A tyrosine on a helix of the target, a CdiI immunity protein domain-containing protein from Paenibacillus, lies where the starting nanobody's CDR1 and CDR3 loops meet. Around it is a largely helical surface that mixes nonpolar and acidic side chains.

Target sequence: MNDHIFVEMLIQYITDATPLEESLVRVIISHSSFIEMLKEDEEFVGHYPLEYWAQQVLDETVQRMRSALDALQKNN

Starting nanobody: EVQLVESGGGLVQAGGSLRLSCAASGSISNIVMTGWYRQAPGKQRVVVASITKYGRILYSNSVKGRFTISRDNAKNTVYLQMNSLKPEDTAVYYCWLSNLLFQSYWGQGTQVTVSS

Here is the predicted structure of the unmutated complex.
């Protein structure tokens, strides 16, 4: 399997499993550590199921939002 | 808990057709995506086709135009129509699904063998 179909599967899974719009999901995935790992070691990515990577991408997104919010609050 | 039962595999000559079926039972109200993977001897399991609960469909490039995924929601069954079969399609085909709780389930696999 090539990285294009697995990326599209991940986009479709998250879009249909969450209230997030597809366009936002595409942006999230395009900036994720999942995409970086896929470029570095496609075989490693393929050893884990789709939902593992969905959970990783979503957890990473929540953590980035929390870090950004914390940084804004410290300016006061 | 979910049970998946594949059927429809077998031996077929190149150029022939097979139709795989996968019946799902158990706790199936939360399905998000289902589909088919295949594993050829000595190779890792790869996706063939998938369909989401809203009807979004994907095919691997190697089967596009030859295979068709579909489902019958009344029977909780997903199908893979495989046309123009080639020897390189020889593999164990696994039905697969995942749900809203980030859980995945696999069938036992059904052998498809395409002779030249």
């Amino acid at each position: 399997m090539n990285d294009h179909i697995f990326v599209e599967m991940l986009i479709q899974y998250i879009t249909d499993a969450t209230p997030l719009e597809e366009s936002l999901v595409r942006v999230i995935i395009s900036h994720s550590s999942f995409i970086e790992m896929l470029k570095e070691d496609e075989e490693f990515v393929g050893h884990y199921p789709l939902e593992y990577w969905a959970q990783q991408v979503l957890d990473e997104t929540v953590q980035r939002m929390r870090s950004a919010l914390d940084a804004l609050q410290k300016n006061n | 808990e979910v049970q998946l039962v594949e059927s429809g595999g077998g031996l077929v000559q190149a150029g022939g057709s097979l139709r795989l079926s996968c019946a799902a039972s158990g706790s199936i109200s939360n399905i998000v995506m289902t589909g088919w993977y295949r594993q050829a001897p000595g190779k890792q399991r790869v996706v063939v086709a998938s369909i989401t609960k809203y009807g979004r469909i994907l095919y691997s490039n190697s089967v596009k135009g030859r295979f068709t995924i579909s489902r019958d929601n009344a029977k909780n069954t997903v199908y893979l129509q495989m046309n123009s079969l080639k020897p390189e399609d020889t593999a164990v085909y696994y039905c697969w699904l995942s749900n809203l709780l980030f859980q995945s389930y696999w069938g036992q696999g059904t052998q498809v063998t395409v002779s030249s």

All structures and binding outcomes here are computer predictions, and none is measured. Numbering runs sequentially along each chain and follows no antibody scheme. Substitutions are always in the binder, and each round builds on the current lead, initially the starting design.

## Round 1: V32A, S50D, F102Y

V32A trims a CDR1 valine lying against target Tyr13, Asp16 and Ala17, and S50D charges a CDR2 serine that grazes target Met9. F102Y adds a hydroxyl to the CDR3 ring resting on target Tyr13, Glu51, Ala54, Gln55 and Leu58.

Per the model, binding falls far below the current lead's. No reliable complex emerges, so contacts cannot show which substitution is responsible.

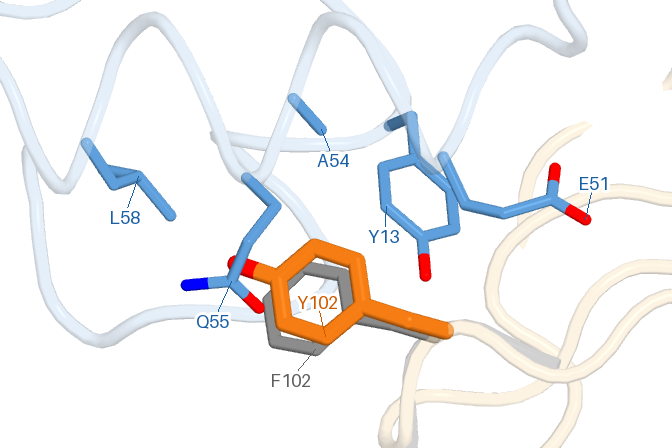
F102Y, overlaid on the earlier pose, with the old side chain gray, the new one orange, and target Tyr13, Glu51, Ala54, Gln55 and Leu58 blue. Throughout, dashed lines are the polar contacts of just the one model drawn; only those that persist from model to model count as bonds in the text.

## Round 2: W96I, N99Y

In CDR3, W96I replaces a tryptophan covering target Met9 and Leu50, while N99Y alters a residue whose backbone hydrogen-bonds to target Tyr13.

We'd expect this variant to bind far more weakly than the current lead. Its placement is uncertain, but isoleucine may be too small to cover the same nonpolar patch.

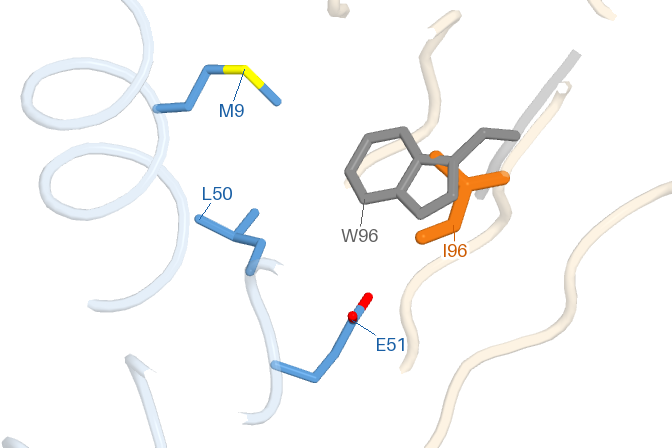
W96I beside target Met9, Leu50 and Glu51.

## Round 3: L58I, F102V

L58I reshapes a CDR2 leucine touching target Glu8, Met9 and Gln12. F102V removes the ring that spans target Tyr13 and the helix bearing Ala54.

All told, the variant is predicted to bind much more weakly, with no dependable arrangement on the target. Valine plausibly lacks the ring's reach, although L58I could contribute.

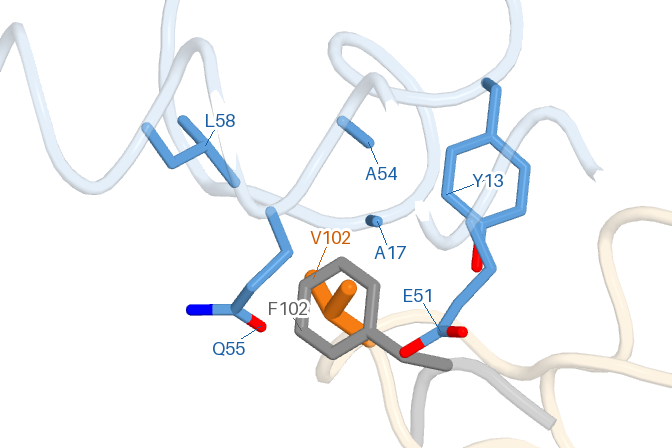
F102V among target Tyr13, Glu51, Ala54, Gln55 and Leu58.

## Round 4: R56S, L100K

R56S removes a CDR2 arginine that leans on target Gln12 and forms salt bridges with target Asp16 and Glu22. L100K replaces a CDR3 leucine resting on target Ala17.

The modelled binder sticks about as well as the current lead, which stays. Both new residues only brush the target, and binder Thr52 and Lys53 lose hydrogen bonds to target Asp16. New packing by binder Gln44, Ser50 and Thr52 may compensate.

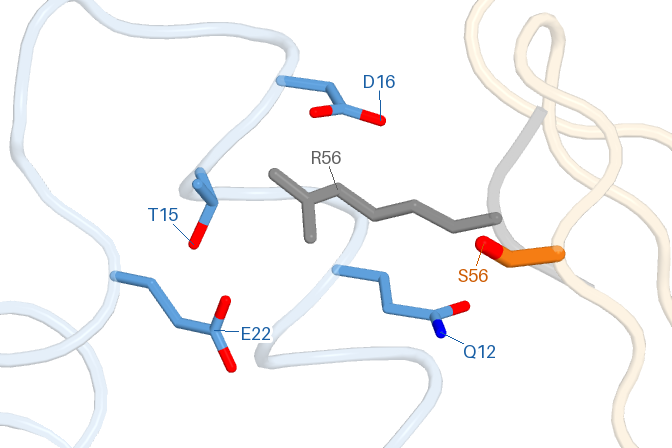
R56S near target Gln12, Thr15, Asp16 and Glu22.

## Round 5: V32T, L100H, F102W

V32T and L100H bring polarity to two side chains that touch target Ala17. F102W enlarges the ring lying against target Tyr13 and Ala54.

Computed binding drops steeply relative to the current lead. There is no trustworthy structure to explain it, though crowding by tryptophan or burial of polar groups is possible.

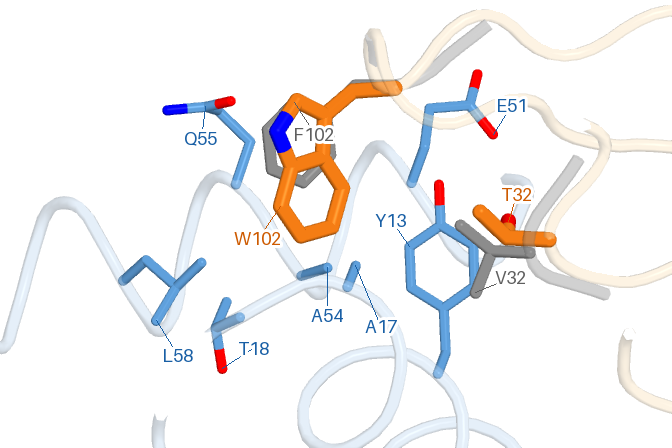
F102W and V32T around target Tyr13, Ala17, Glu51 and Ala54.

## Round 6: S98N, S104D

S98N lengthens a CDR3 serine touching target Tyr13. S104D replaces another that hydrogen-bonds to target Glu51 through both backbone and side chain.

For this pair, we'd expect far weaker binding than the current lead's. The model settles on no clear complex; repulsion between the new aspartate and target Glu51 is a reasonable suspicion.

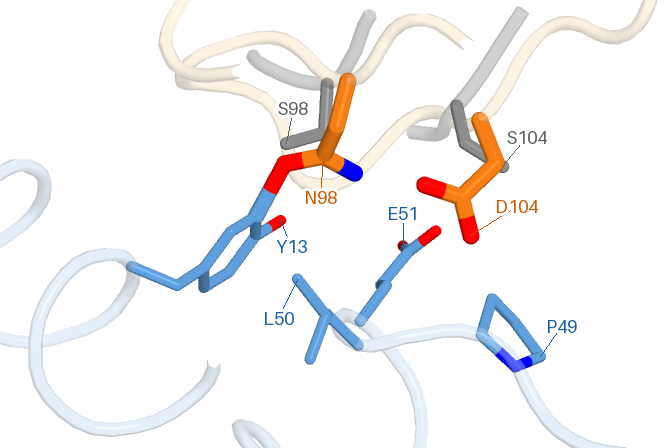
S104D and S98N beside target Tyr13, Leu50 and Glu51.

## Round 7: Y59W, S98F, F102L

Y59W enlarges a CDR2 residue that skims target Ile5. S98F puts a ring where serine meets target Tyr13, and F102L removes the ring already touching that tyrosine and target Glu51.

Overall, predicted binding is much weaker. The binder cannot be placed with confidence, leaving the cause unresolved.

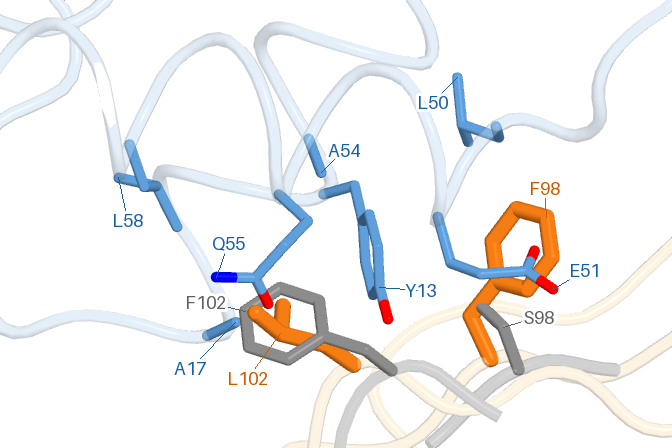
F102L and S98F with target Tyr13, Leu50, Glu51 and Ala54.

## Round 8: K53S, Y54G

K53S and Y54G shrink two CDR2 residues lying against target Asp16; the lysine also hydrogen-bonds to its backbone.

The binder bearing both is predicted to stick worse than the current lead. Its Gly54 makes a backbone hydrogen bond to target Asp16, but its Ser53 hardly reaches that residue. The lost side-chain contact probably outweighs the new bond.

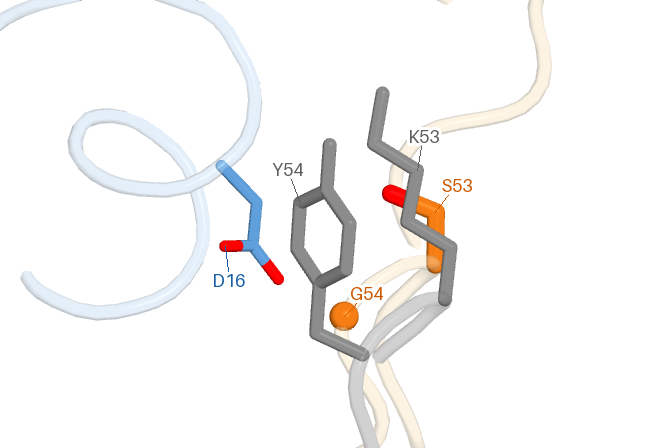
Y54G and K53S next to target Asp16.

## Round 9: T52S, Y54R

T52S trims a CDR2 threonine hydrogen-bonded to target Asp16, and Y54R replaces the tyrosine resting on that aspartate.

Per the model, binding moves upward, and this variant becomes the current lead. Binder Arg54 keeps the packing and adds a salt bridge to target Asp16, while binder Ser50 settles against target Met9. Binder positions 52 and 53 lose their hydrogen bonds to the aspartate. Charge pairing likely drives the gain, though neither substitution is tested alone.

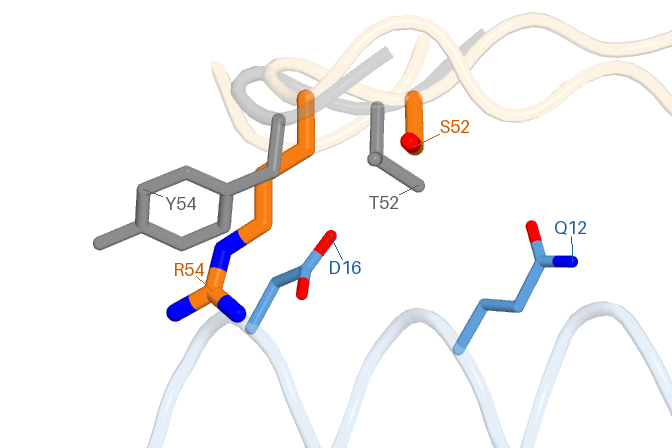
T52S and Y54R beside target Gln12 and Asp16.

## Round 10: L58P, S104T

L58P replaces the leucine now touching target Ile5, Glu8, Met9 and Gln12. S104T adds a methyl to the serine bonded to target Glu51.

We'd expect binding far weaker than the current lead's, and no credible pose appears. Proline may distort the binder's strand while also giving up leucine's packing.

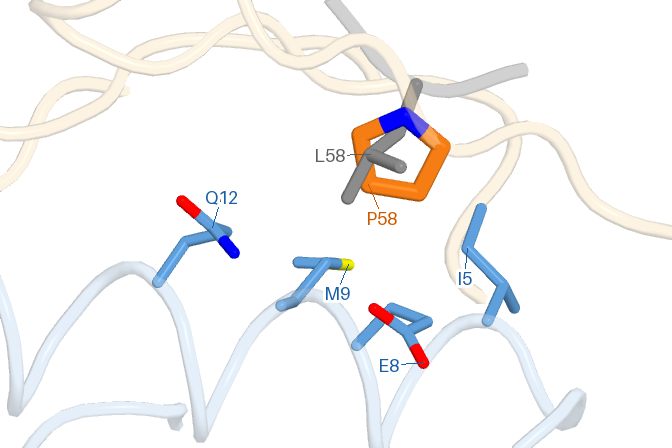
L58P facing target Ile5, Glu8, Met9 and Gln12.

## Round 11: I28T, K53R

I28T changes a CDR1 residue with no consistent target contact. K53R swaps a lysine that now only grazes target Asp16.

All told, the variant is predicted to bind about the same, and neither substitution is kept. Contacts scarcely change, as one might expect when one position is off the interface and the other keeps its charge.

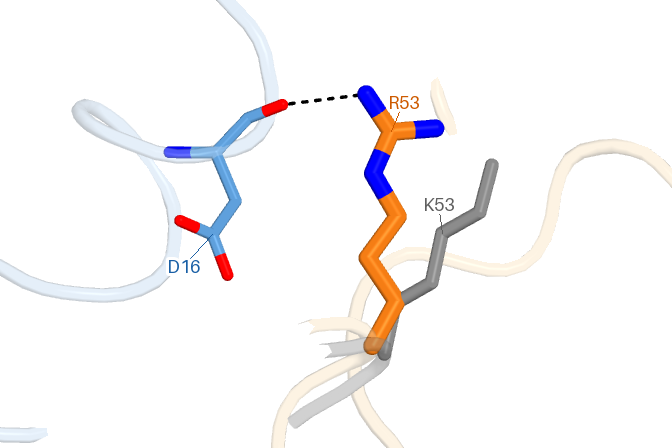
K53R near target Asp16.

## Round 12: S52D, L58R

S52D puts an acid where serine lightly meets target Gln12 and Asp16. L58R charges the position that covers target Ile5, Glu8, Met9 and Gln12.

In the model, this binder sticks worse than the current lead. Its Arg58 gains a salt bridge to target Glu8, but loses target Met9 and approaches target Arg26, while its Asp52 sits near target Asp16. These like-charge pairings probably cost more than the bridge returns.

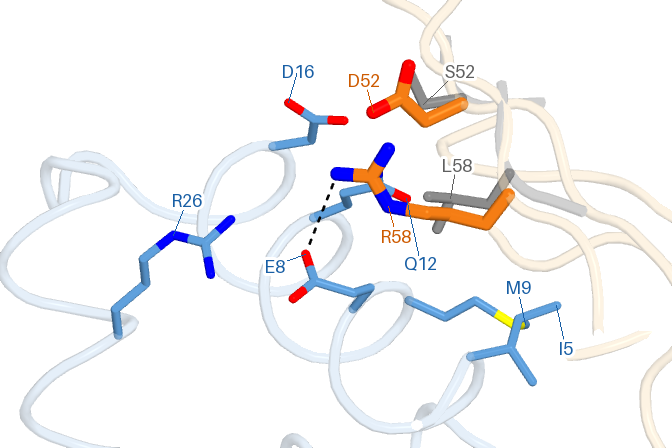
L58R and S52D among target Glu8, Met9, Asp16 and Arg26.

## Round 13: I57T, S98L, L100I

I57T alters a CDR2 residue without lasting target contact. S98L replaces a serine now hydrogen-bonded to target Tyr13 and Glu51, and L100I reshapes the side chain on target Ala17.

Computed binding rises, and all three pass into the current lead. Binder Leu98 lies against target Tyr13, Leu50 and Glu51, and Ile100 keeps its predecessor's contact. The backbone of binder Phe102 gains a hydrogen bond to target Tyr13, and binder Lys53 regains its hold on target Asp16, though binder Ser104 loses its backbone bond. Fuller nonpolar packing at position 98 is a likely contributor.

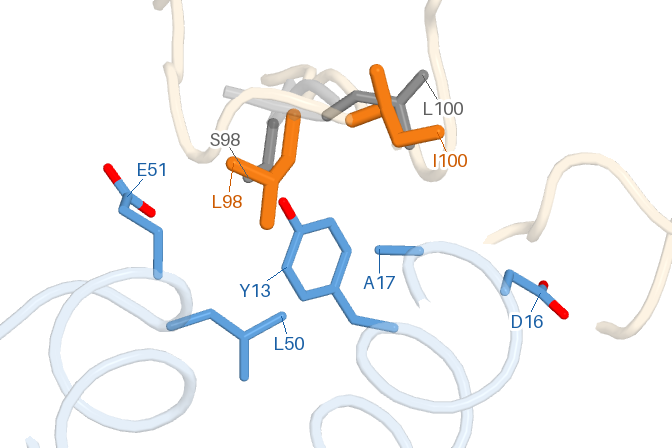
S98L and L100I with target Tyr13, Ala17, Leu50 and Glu51.

## Round 14: L58M, F102E, S104A

L58M changes the leucine over target Met9, F102E replaces the ring against target Tyr13 and Glu51, and S104A removes a hydroxyl bonded to that glutamate.

Expected binding is far weaker than the current lead's. The geometry is unresolved, but an acid seems ill suited to a partly nonpolar site beside target Glu51.

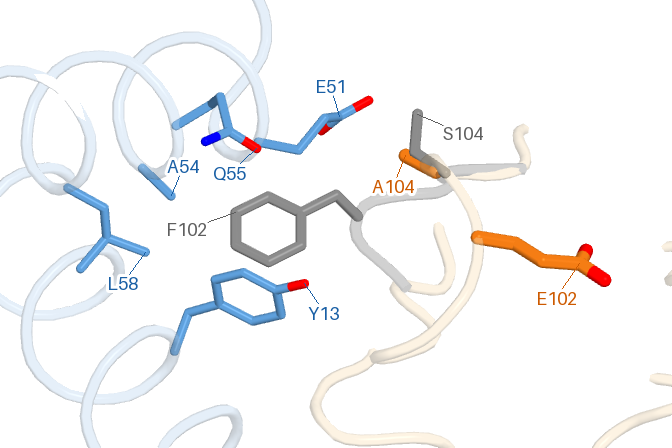
F102E and S104A, overlaid on the earlier pose, near target Tyr13, Glu51 and Ala54.

## Round 15: R54G, L98S

R54G removes the arginine paired with target Asp16. L98S restores serine where leucine touches target Tyr13, Leu50 and Glu51.

Taken together, they weaken predicted binding greatly. Binder Gly54 has no stable contact, and neighboring Lys53 lets go of the aspartate too. Binder Ser98 hydrogen-bonds to and touches target Tyr13 but loses the other packing. Weakening two separate patches may explain the size of the drop.

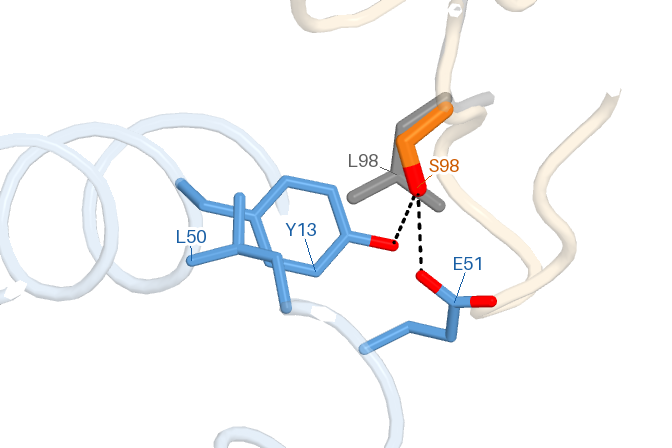
L98S beside target Tyr13, Leu50 and Glu51.

## Round 16: S50T, K53D, R54M

S50T enlarges the serine against target Met9. K53D and R54M replace two basic residues that engage target Asp16.

This binder is predicted to stick far worse than the current lead, and it finds no convincing position. Making the loop more negative beside the target's aspartate is a plausible cause.

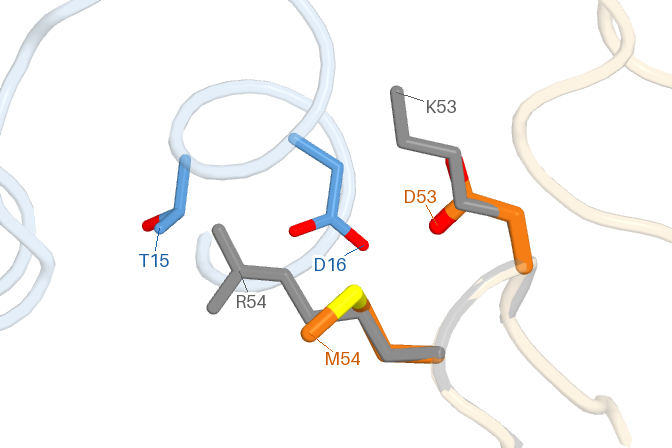
K53D and R54M, overlaid on the earlier pose, by target Thr15 and Asp16.

## Round 17: R56Y, L58I, F102N

R56Y replaces the arginine bridging to target Asp16 and Glu22, and L58I reshapes the contact with target Met9. F102N puts a small amide in place of the ring on target Tyr13.

Per the model, binding moves sharply downward, without a reliable complex. Since round 4 tolerates losing binder Arg56, suspicion falls more on the other two positions.

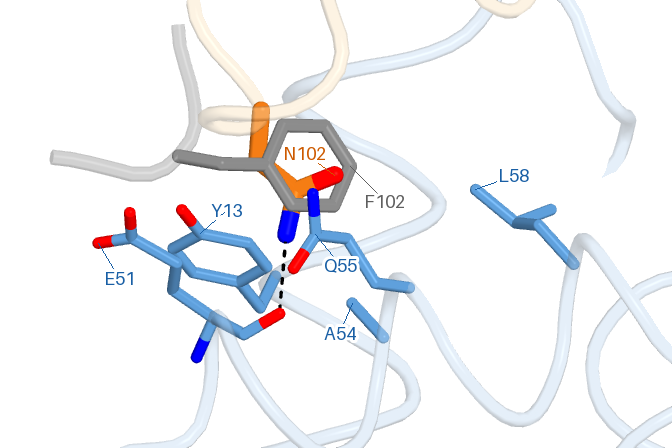
F102N among target Tyr13, Glu51, Ala54, Gln55 and Leu58.

## Round 18: L58A, F102Y

L58A shortens the leucine spanning target Ile5, Glu8, Met9 and Gln12. F102Y adds a hydroxyl to the ring between target Tyr13 and the helix bearing Ala54.

We'd expect weaker binding than the current lead's. Binder Ala58 reaches only target Ile5 and Glu8. In a shifted pose, binder Tyr102 leaves that helix, lies on target Tyr13 and Ala17, and hydrogen-bonds to target Asp16 and Ala17. The hydroxyl may fit the original site poorly, though the alanine could also drive the shift.

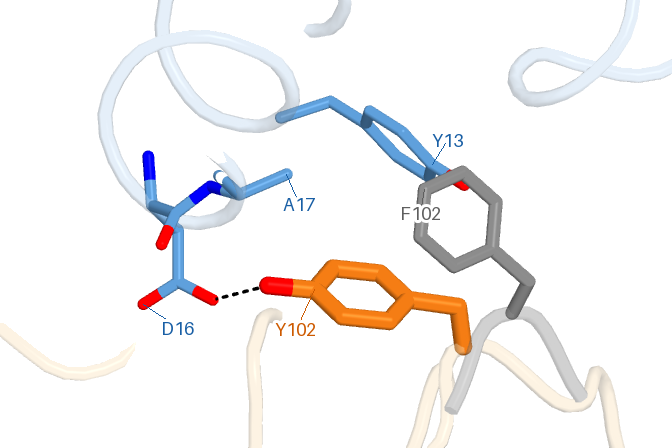
F102Y, with the old binder overlaid on the new pose, near target Tyr13, Asp16 and Ala17.

## Round 19: K53R, L98I

K53R replaces the lysine that touches target Asp16 and bonds to its backbone. L98I moves the branch point of the side chain on target Tyr13, Leu50 and Glu51.

All told, the variant is predicted to bind more strongly and becomes the current lead. Binder Arg53 keeps the hydrogen bond but not the packing, and binder Ile98 retains target Tyr13 and Glu51 but not Leu50. These contacts do not explain the gain.

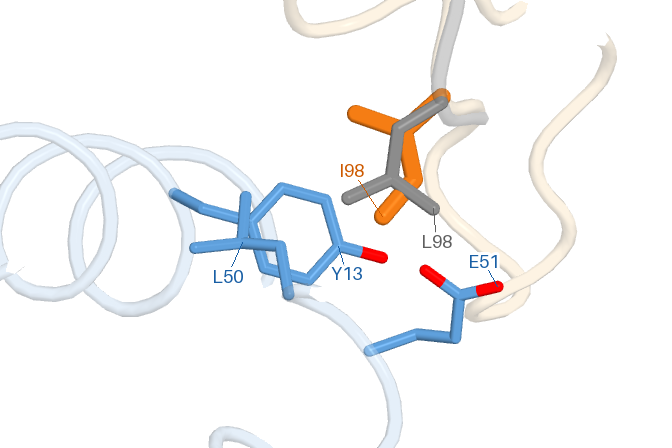
L98I beside target Tyr13, Leu50 and Glu51.

## The resulting design

The round 19 variant is the best overall, with predicted binding far stronger than the start's and a confidently modelled interface. It carries T52S, K53R, Y54R, I57T, S98I and L100I.

Final sequence: EVQLVESGGGLVQAGGSLRLSCAASGSISNIVMTGWYRQAPGKQRVVVASISRRGRTLYSNSVKGRFTISRDNAKNTVYLQMNSLKPEDTAVYYCWLINILFQSYWGQGTQVTVSS

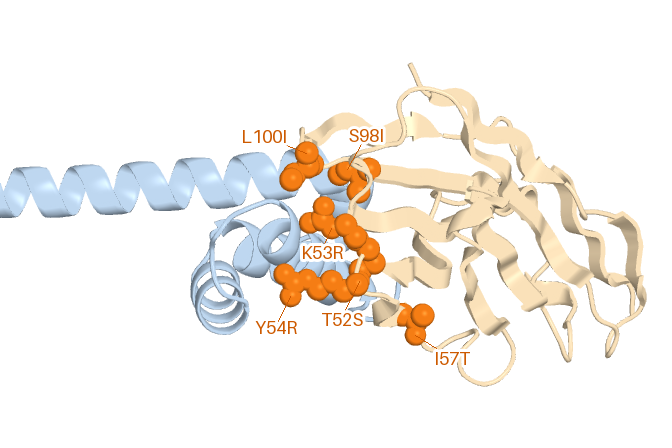
The final complex, with the target pale blue, the binder pale orange, and side chains that differ from the start as orange spheres.

## What the target wants

The predictions favor nonpolar cover around target Tyr13: phenylalanine at binder position 102, isoleucine or leucine at 98, and support from binder Val32 and Ile100. Every variant replacing Phe102 fares worse, even with another aromatic, although each carries other substitutions. The same pattern and caveat apply to binder Leu58 and Trp96, which join binder Met33 and Val47 around target Met9, and to binder Ser104, whose hydroxyl bonds to target Glu51.

Near target Asp16, the predictions favor a positively charged CDR2, with arginine at 54 and arginine or lysine at 53, while binder Arg56 appears more negotiable. They argue against shrinking 53 and 54, putting proline or arginine at 58, and placing acids opposite target Asp16 or Glu51.